Variants of a nanobody against a DksA/TraR zinc finger protein

Our starting design is a nanobody of 125 residues, modelled against a mostly helical face of a bacterial DksA/TraR C4-type zinc finger protein.

Target sequence: MDELTETQLAELLADLKRLKAELEDMLHESASRTTTVHLDQSAVGRVSRIDAIQQQKMAQAERTRAQARLIRVLQALKWAHDDEYGDCKLCGEPIGFKRLKARPESPFCVPCASKMEAR

Starting nanobody: EVQLVESGGRLVRTGGSLRLSCAASGYTVGSYPHGWFRQAPGKEREVVAAISSGESMTWYADSVKGRFTISRDNAKNTVYLQMNSLKPEDTAVYYCARINVLKDSDTPRGLLDYWGQGTQVTVSS

Every structure here is predicted, and every effect comes from a computed assessment of the interface, with nothing measured. Numbering runs sequentially along each chain, without an antibody scheme.

In the binder's CDR2, Ser52 and Met57 lie against target Lys78, while Trp59 covers target Leu70 and Leu74 and hydrogen bonds to Glu24. In CDR3, Ile99 meets target Ile71, Leu102 meets target Phe108, and Leu111 meets target Ala68. Salt bridges join binder Glu46 to target Arg63 and binder Asp104 to target Arg103. Each round makes one binder mutation in the parent, the best design so far.

Q: What is your verdict on Pro108 to Ala, in CDR3: a help, a hindrance, or neither?

A: Neither, really, by the prediction. Proline only grazes target Thr64, and alanine settles against it without evident benefit. The proline ring appears dispensable, but the parent stays.

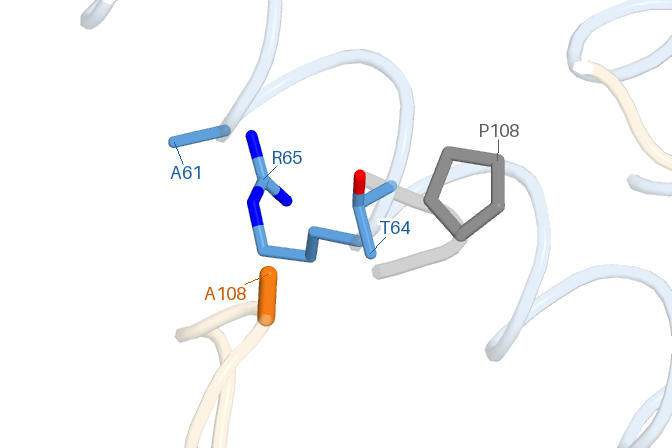
Pro108 to Ala is shown with the old binder laid onto the new pose, the old side chain gray, the new one orange, and target Ala61, Thr64 and Arg65 blue. These views use one predicted model apiece and draw its polar contacts as dashes; the text follows the consensus of the predictions, so the two can differ.

Q: In which direction does Pro33 to Ala, in CDR1, push binding?

A: Downward, as modelled. Proline hardly reaches target Gln75, yet the alanine variant has no dependable pose. Perhaps the ring matters by restraining the binder's backbone.

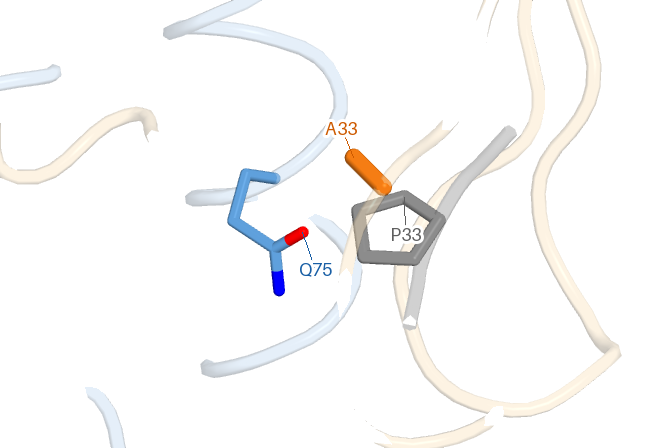
Pro33 to Ala appears beside target Gln75.

Q: Does Ser52 to Thr, in CDR2, leave the target bound more firmly than the parent does?

A: No, about as firmly, the prediction says. Threonine keeps target Lys78 and adds Leu74. Elsewhere, CDR3 gains contacts with target Arg72 and Pro107 but loses its salt bridge to Arg103, so the changes may cancel.

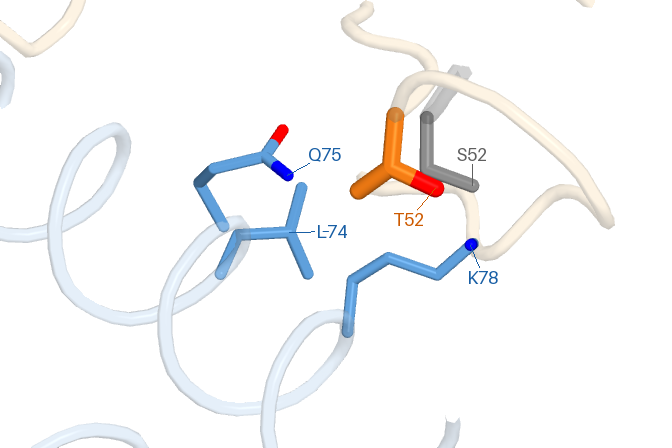
Ser52 to Thr appears with target Leu74, Gln75 and Lys78.

Q: Is Pro33 to Gly a help, a hindrance, or neither?

A: A predicted hindrance. The light touch on target Gln75 gives way to an uncertain placement. Glycine, like alanine, frees the backbone, which fits the idea that stiffness is useful here.

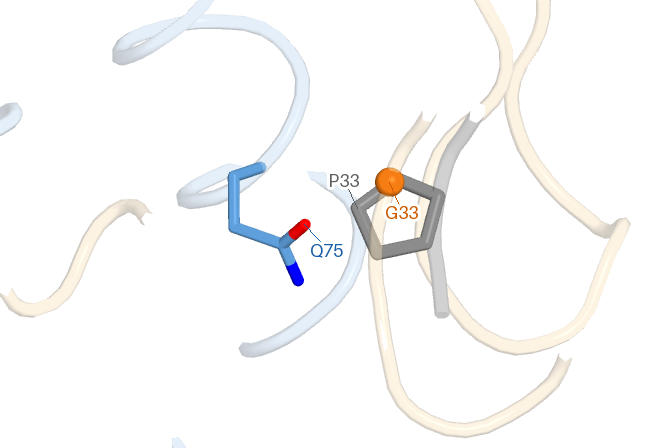
Pro33 to Gly is drawn near target Gln75.

Q: Which way does Ser53 to Leu, in CDR2, move binding?

A: Downward, by the computation. Serine sits at the fringe of target Gln75 and Lys78, and with leucine no reliable pose emerges. A bulky, greasy group may fit poorly among these polar neighbours.

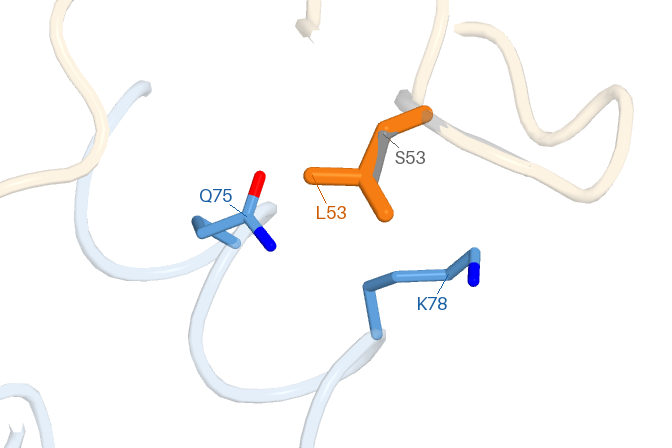
Ser53 to Leu is laid onto the earlier pose, beside target Gln75 and Lys78.

Q: I'm curious: does Asp106 to Met, in CDR3, hold the target more firmly?

A: No, less firmly, as predicted. Aspartate rests against target Arg65, while the methionine variant cannot be placed with confidence. Losing a negative charge near arginine is a plausible cost, although the parent shows no salt bridge there.

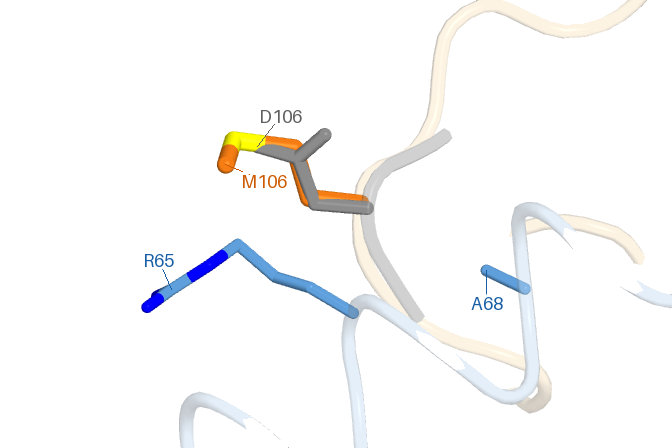
Asp106 to Met appears with target Arg65 and Ala68.

Q: Your verdict on Ser105 to Val, in CDR3: help, hindrance, or neither?

A: Neither, in the model. Both residues hydrogen bond to target Arg72 through the backbone, which probably explains why the hydroxyl can go.

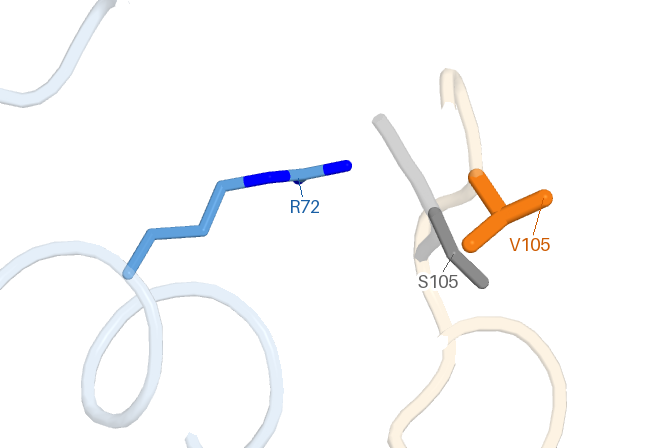
Ser105 to Val is drawn beside target Arg72.

Q: Where does Ser53 to Arg send binding?

A: Downward, the model predicts. Serine's faint contact with target Gln75 and Lys78 gives way to an unsettled pose. Repulsion from the lysine may contribute, but since leucine also loses, size is the simpler inference.

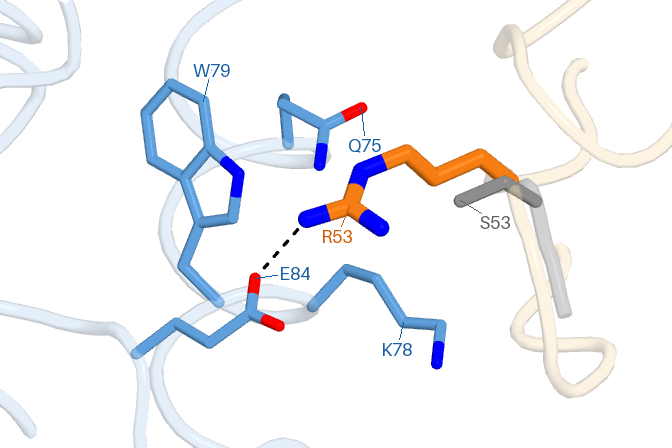
Ser53 to Arg appears with target Gln75, Lys78, Trp79 and Glu84.

Q: Does Ala50 to Leu, in CDR2, give a firmer hold than the parent's?

A: Yes, a firmer predicted hold. Alanine has no consistent contact, whereas leucine reaches target Ile71 and Leu74, probably filling space over a hydrophobic patch. Binder Trp59 gains target Leu27 and loses its hydrogen bond to Glu24. CDR3 gains contacts with target Arg72 and Pro107 and loses the Arg103 salt bridge, as it does with Ser52 to Thr, so those shifts alone seem insufficient. Leu50 joins the parent.

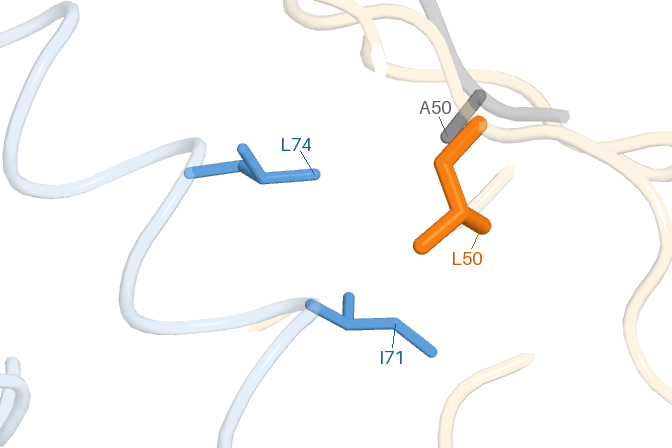
Ala50 to Leu is drawn with target Ile71 and Leu74.

Q: How would you judge Leu102 to Asp, in CDR3: help, hindrance, or neither?

A: A large predicted hindrance. Leucine nestles against target Lys89, Pro107 and Phe108, and aspartate leaves no trustworthy pose. Burying a charge against those rings is probably costly, even with a lysine nearby.

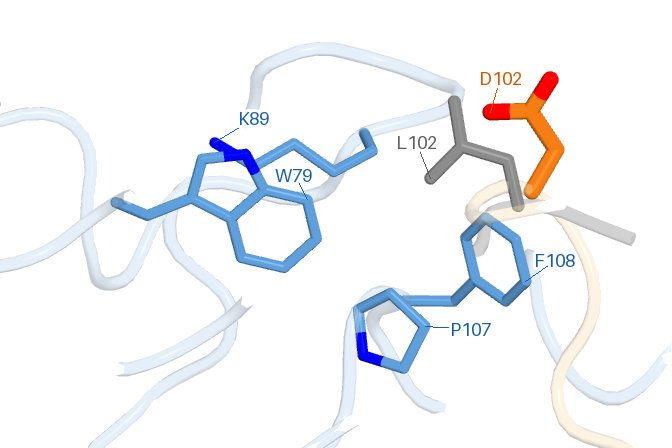
Leu102 to Asp appears with target Trp79, Lys89, Pro107 and Phe108.

Q: In which direction does Met57 to Ser, in CDR2, push binding?

A: Nowhere much; predicted binding stays put. Methionine lies on target Leu77, serine meets target Leu74 instead, and binder Ser52 loses target Lys78. Methionine's length apparently adds little.

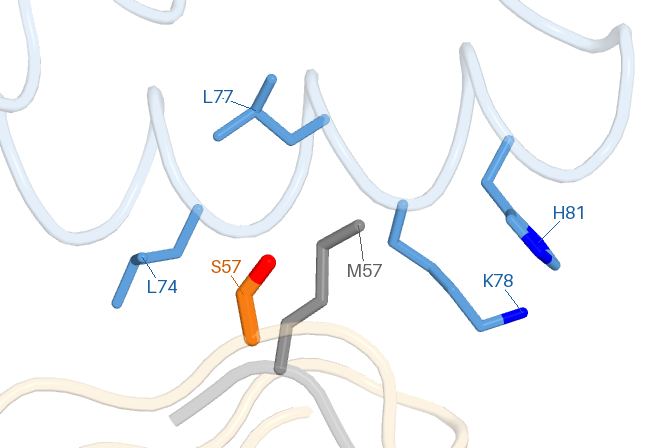
Met57 to Ser is drawn with target Leu74, Leu77, Lys78 and His81.

Q: With Leu111 to Glu, in CDR3, is the target bound more firmly?

A: No, far less firmly, as computed. Leucine covers target Ala68 and Ile71, and the glutamate variant finds no convincing placement. These nonpolar side chains presumably offer a carboxylate nothing to replace the water it sheds.

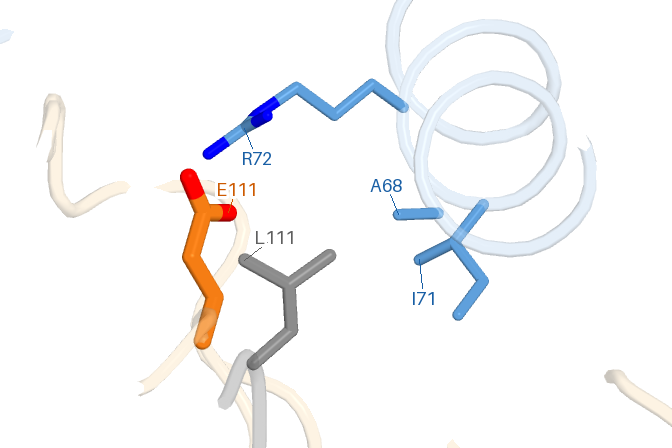
Leu111 to Glu is laid onto the earlier pose, beside target Ala68, Ile71 and Arg72.

Q: And Leu111 to Trp: a help, a hindrance, or neither?

A: A large hindrance, by the prediction. Leucine's fit on target Ala68 and Ile71 again gives way to an uncertain pose. Tryptophan is largely hydrophobic too, so size and shape seem to count.

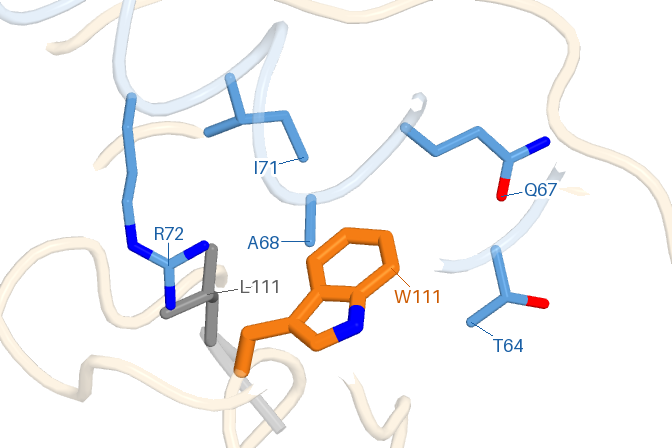
Leu111 to Trp appears with target Thr64, Gln67, Ala68, Ile71 and Arg72.

Q: Which way does Met57 to Tyr move binding?

A: Upward, as modelled. Where methionine meets target Leu77, tyrosine spans Leu74, Leu77 and Lys78. Its broad ring may cover the leucines and the lysine's hydrocarbon stem as neither methionine nor serine can. The parent now carries Leu50 and Tyr57.

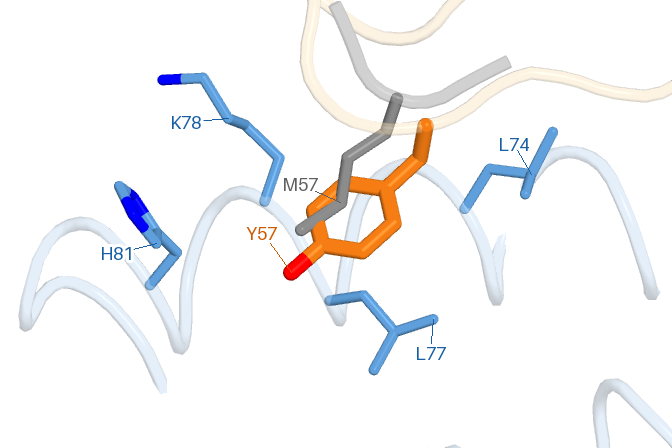
Met57 to Tyr is drawn with target Leu74, Leu77, Lys78 and His81.

Q: On this parent, does Leu111 to Trp leave the target bound more firmly?

A: No, less firmly, the prediction says, though now we have a pose to read. Tryptophan keeps target Ala68 and Ile71 and adds Thr64 and Gln67, but gives up Arg72. Among other shifts, binder Val101 loses its backbone hydrogen bond to target Arg72, and binder Leu50 leaves target Leu74. The large ring may gain surface by unseating its neighbours.

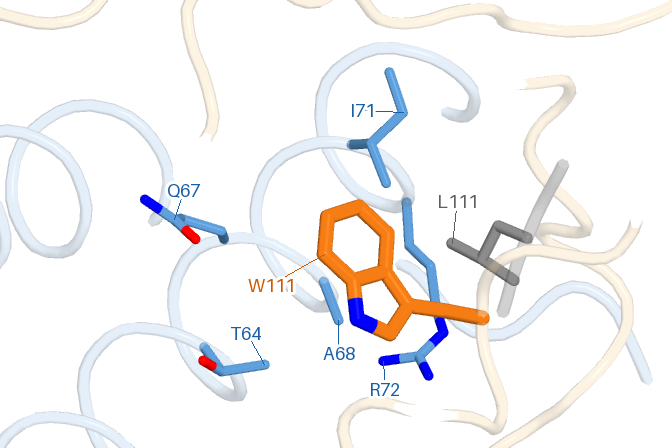
Leu111 to Trp is drawn among target Thr64, Gln67, Ala68, Ile71 and Arg72.

Q: What is your verdict on Pro108 to Gln?

A: Neither help nor hindrance, as computed. In this parent, proline lies against target Thr64, Gln67 and Ala68. Glutamine keeps Gln67 and forms a hydrogen bond with Thr64, backbone to backbone, but leaves Ala68, while binder Pro33 loses target Gln75. It looks like an even trade.

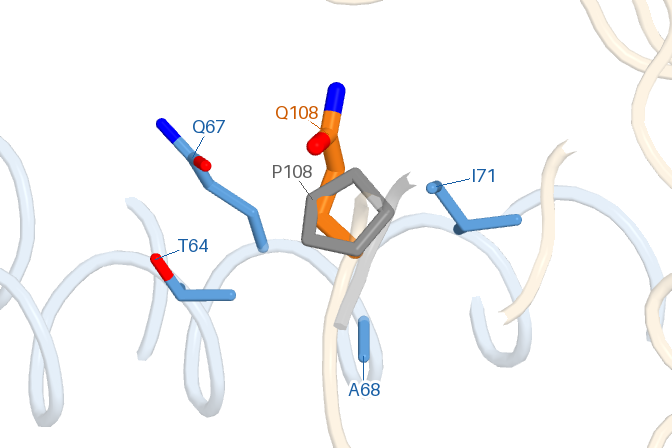
Pro108 to Gln appears with target Thr64, Gln67, Ala68 and Ile71.

Q: In which direction does Pro108 to Leu push binding?

A: Upward, by a large predicted margin. Of proline's target partners, Thr64, Gln67 and Ala68, leucine keeps only Gln67. Binder Pro33 gains target Ile71 and binder Val47 gains target Gln67, while binder Leu50 loses target Leu74 and binder Leu111 loses target Ile71. These contacts do not explain so large a gain, and removing proline seems insufficient, given alanine and glutamine. Leu108 is kept.

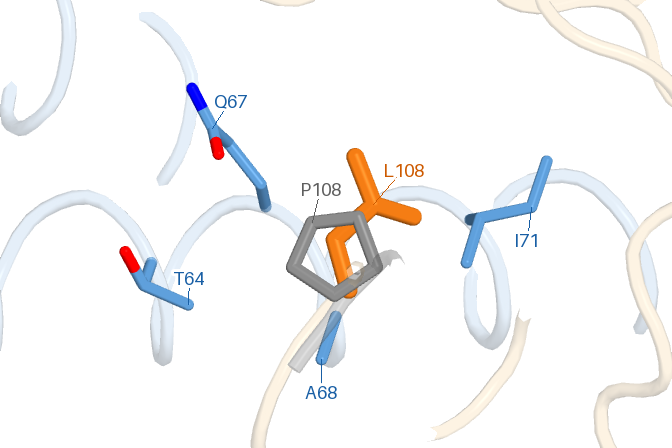
Pro108 to Leu is drawn with target Thr64, Gln67, Ala68 and Ile71.

The best design of the series combines Ala50 to Leu, Met57 to Tyr and Pro108 to Leu. It ranks far above the start, with a confidently predicted interface.

Final nanobody: EVQLVESGGRLVRTGGSLRLSCAASGYTVGSYPHGWFRQAPGKEREVVALISSGESYTWYADSVKGRFTISRDNAKNTVYLQMNSLKPEDTAVYYCARINVLKDSDTLRGLLDYWGQGTQVTVSS

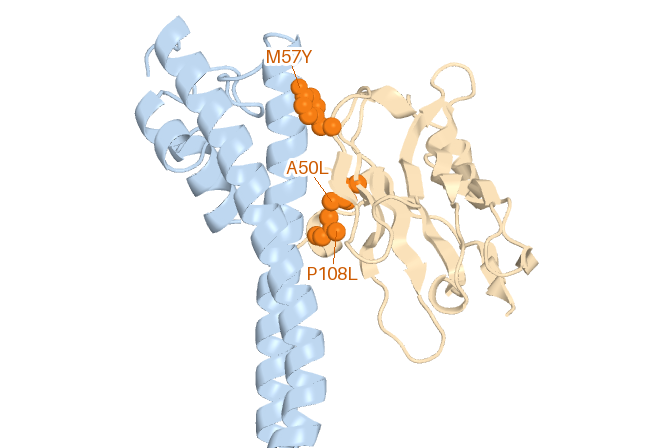
The final complex shows the target pale blue and the binder pale orange, with Leu50, Tyr57 and Leu108 as orange spheres.

So what does this target want? The predictions favor well-fitted hydrophobic cover along its helical face: binder Leu50 and Ile99 on target Ile71, an aromatic Tyr57 across target Leu74, Leu77 and Lys78, Leu108 beside target Gln67, and Leu111 on target Ala68 and Arg72. They also favor nonpolar binder Leu102 against the target's loop residues Pro107 and Phe108. Binder Trp59 covers target Leu27 and Leu70, and CDR3 makes backbone hydrogen bonds to target Arg72, though no mutation directly tests Trp59 or Ile99.

Around that core, the predictions favor a binder with proline at 33, a small serine at 53 and aspartate at 106, and they tolerate threonine at 52 and valine at 105. They advise against negative charge at 102 or 111, bulk at 53, and a ring as large as tryptophan's at 111.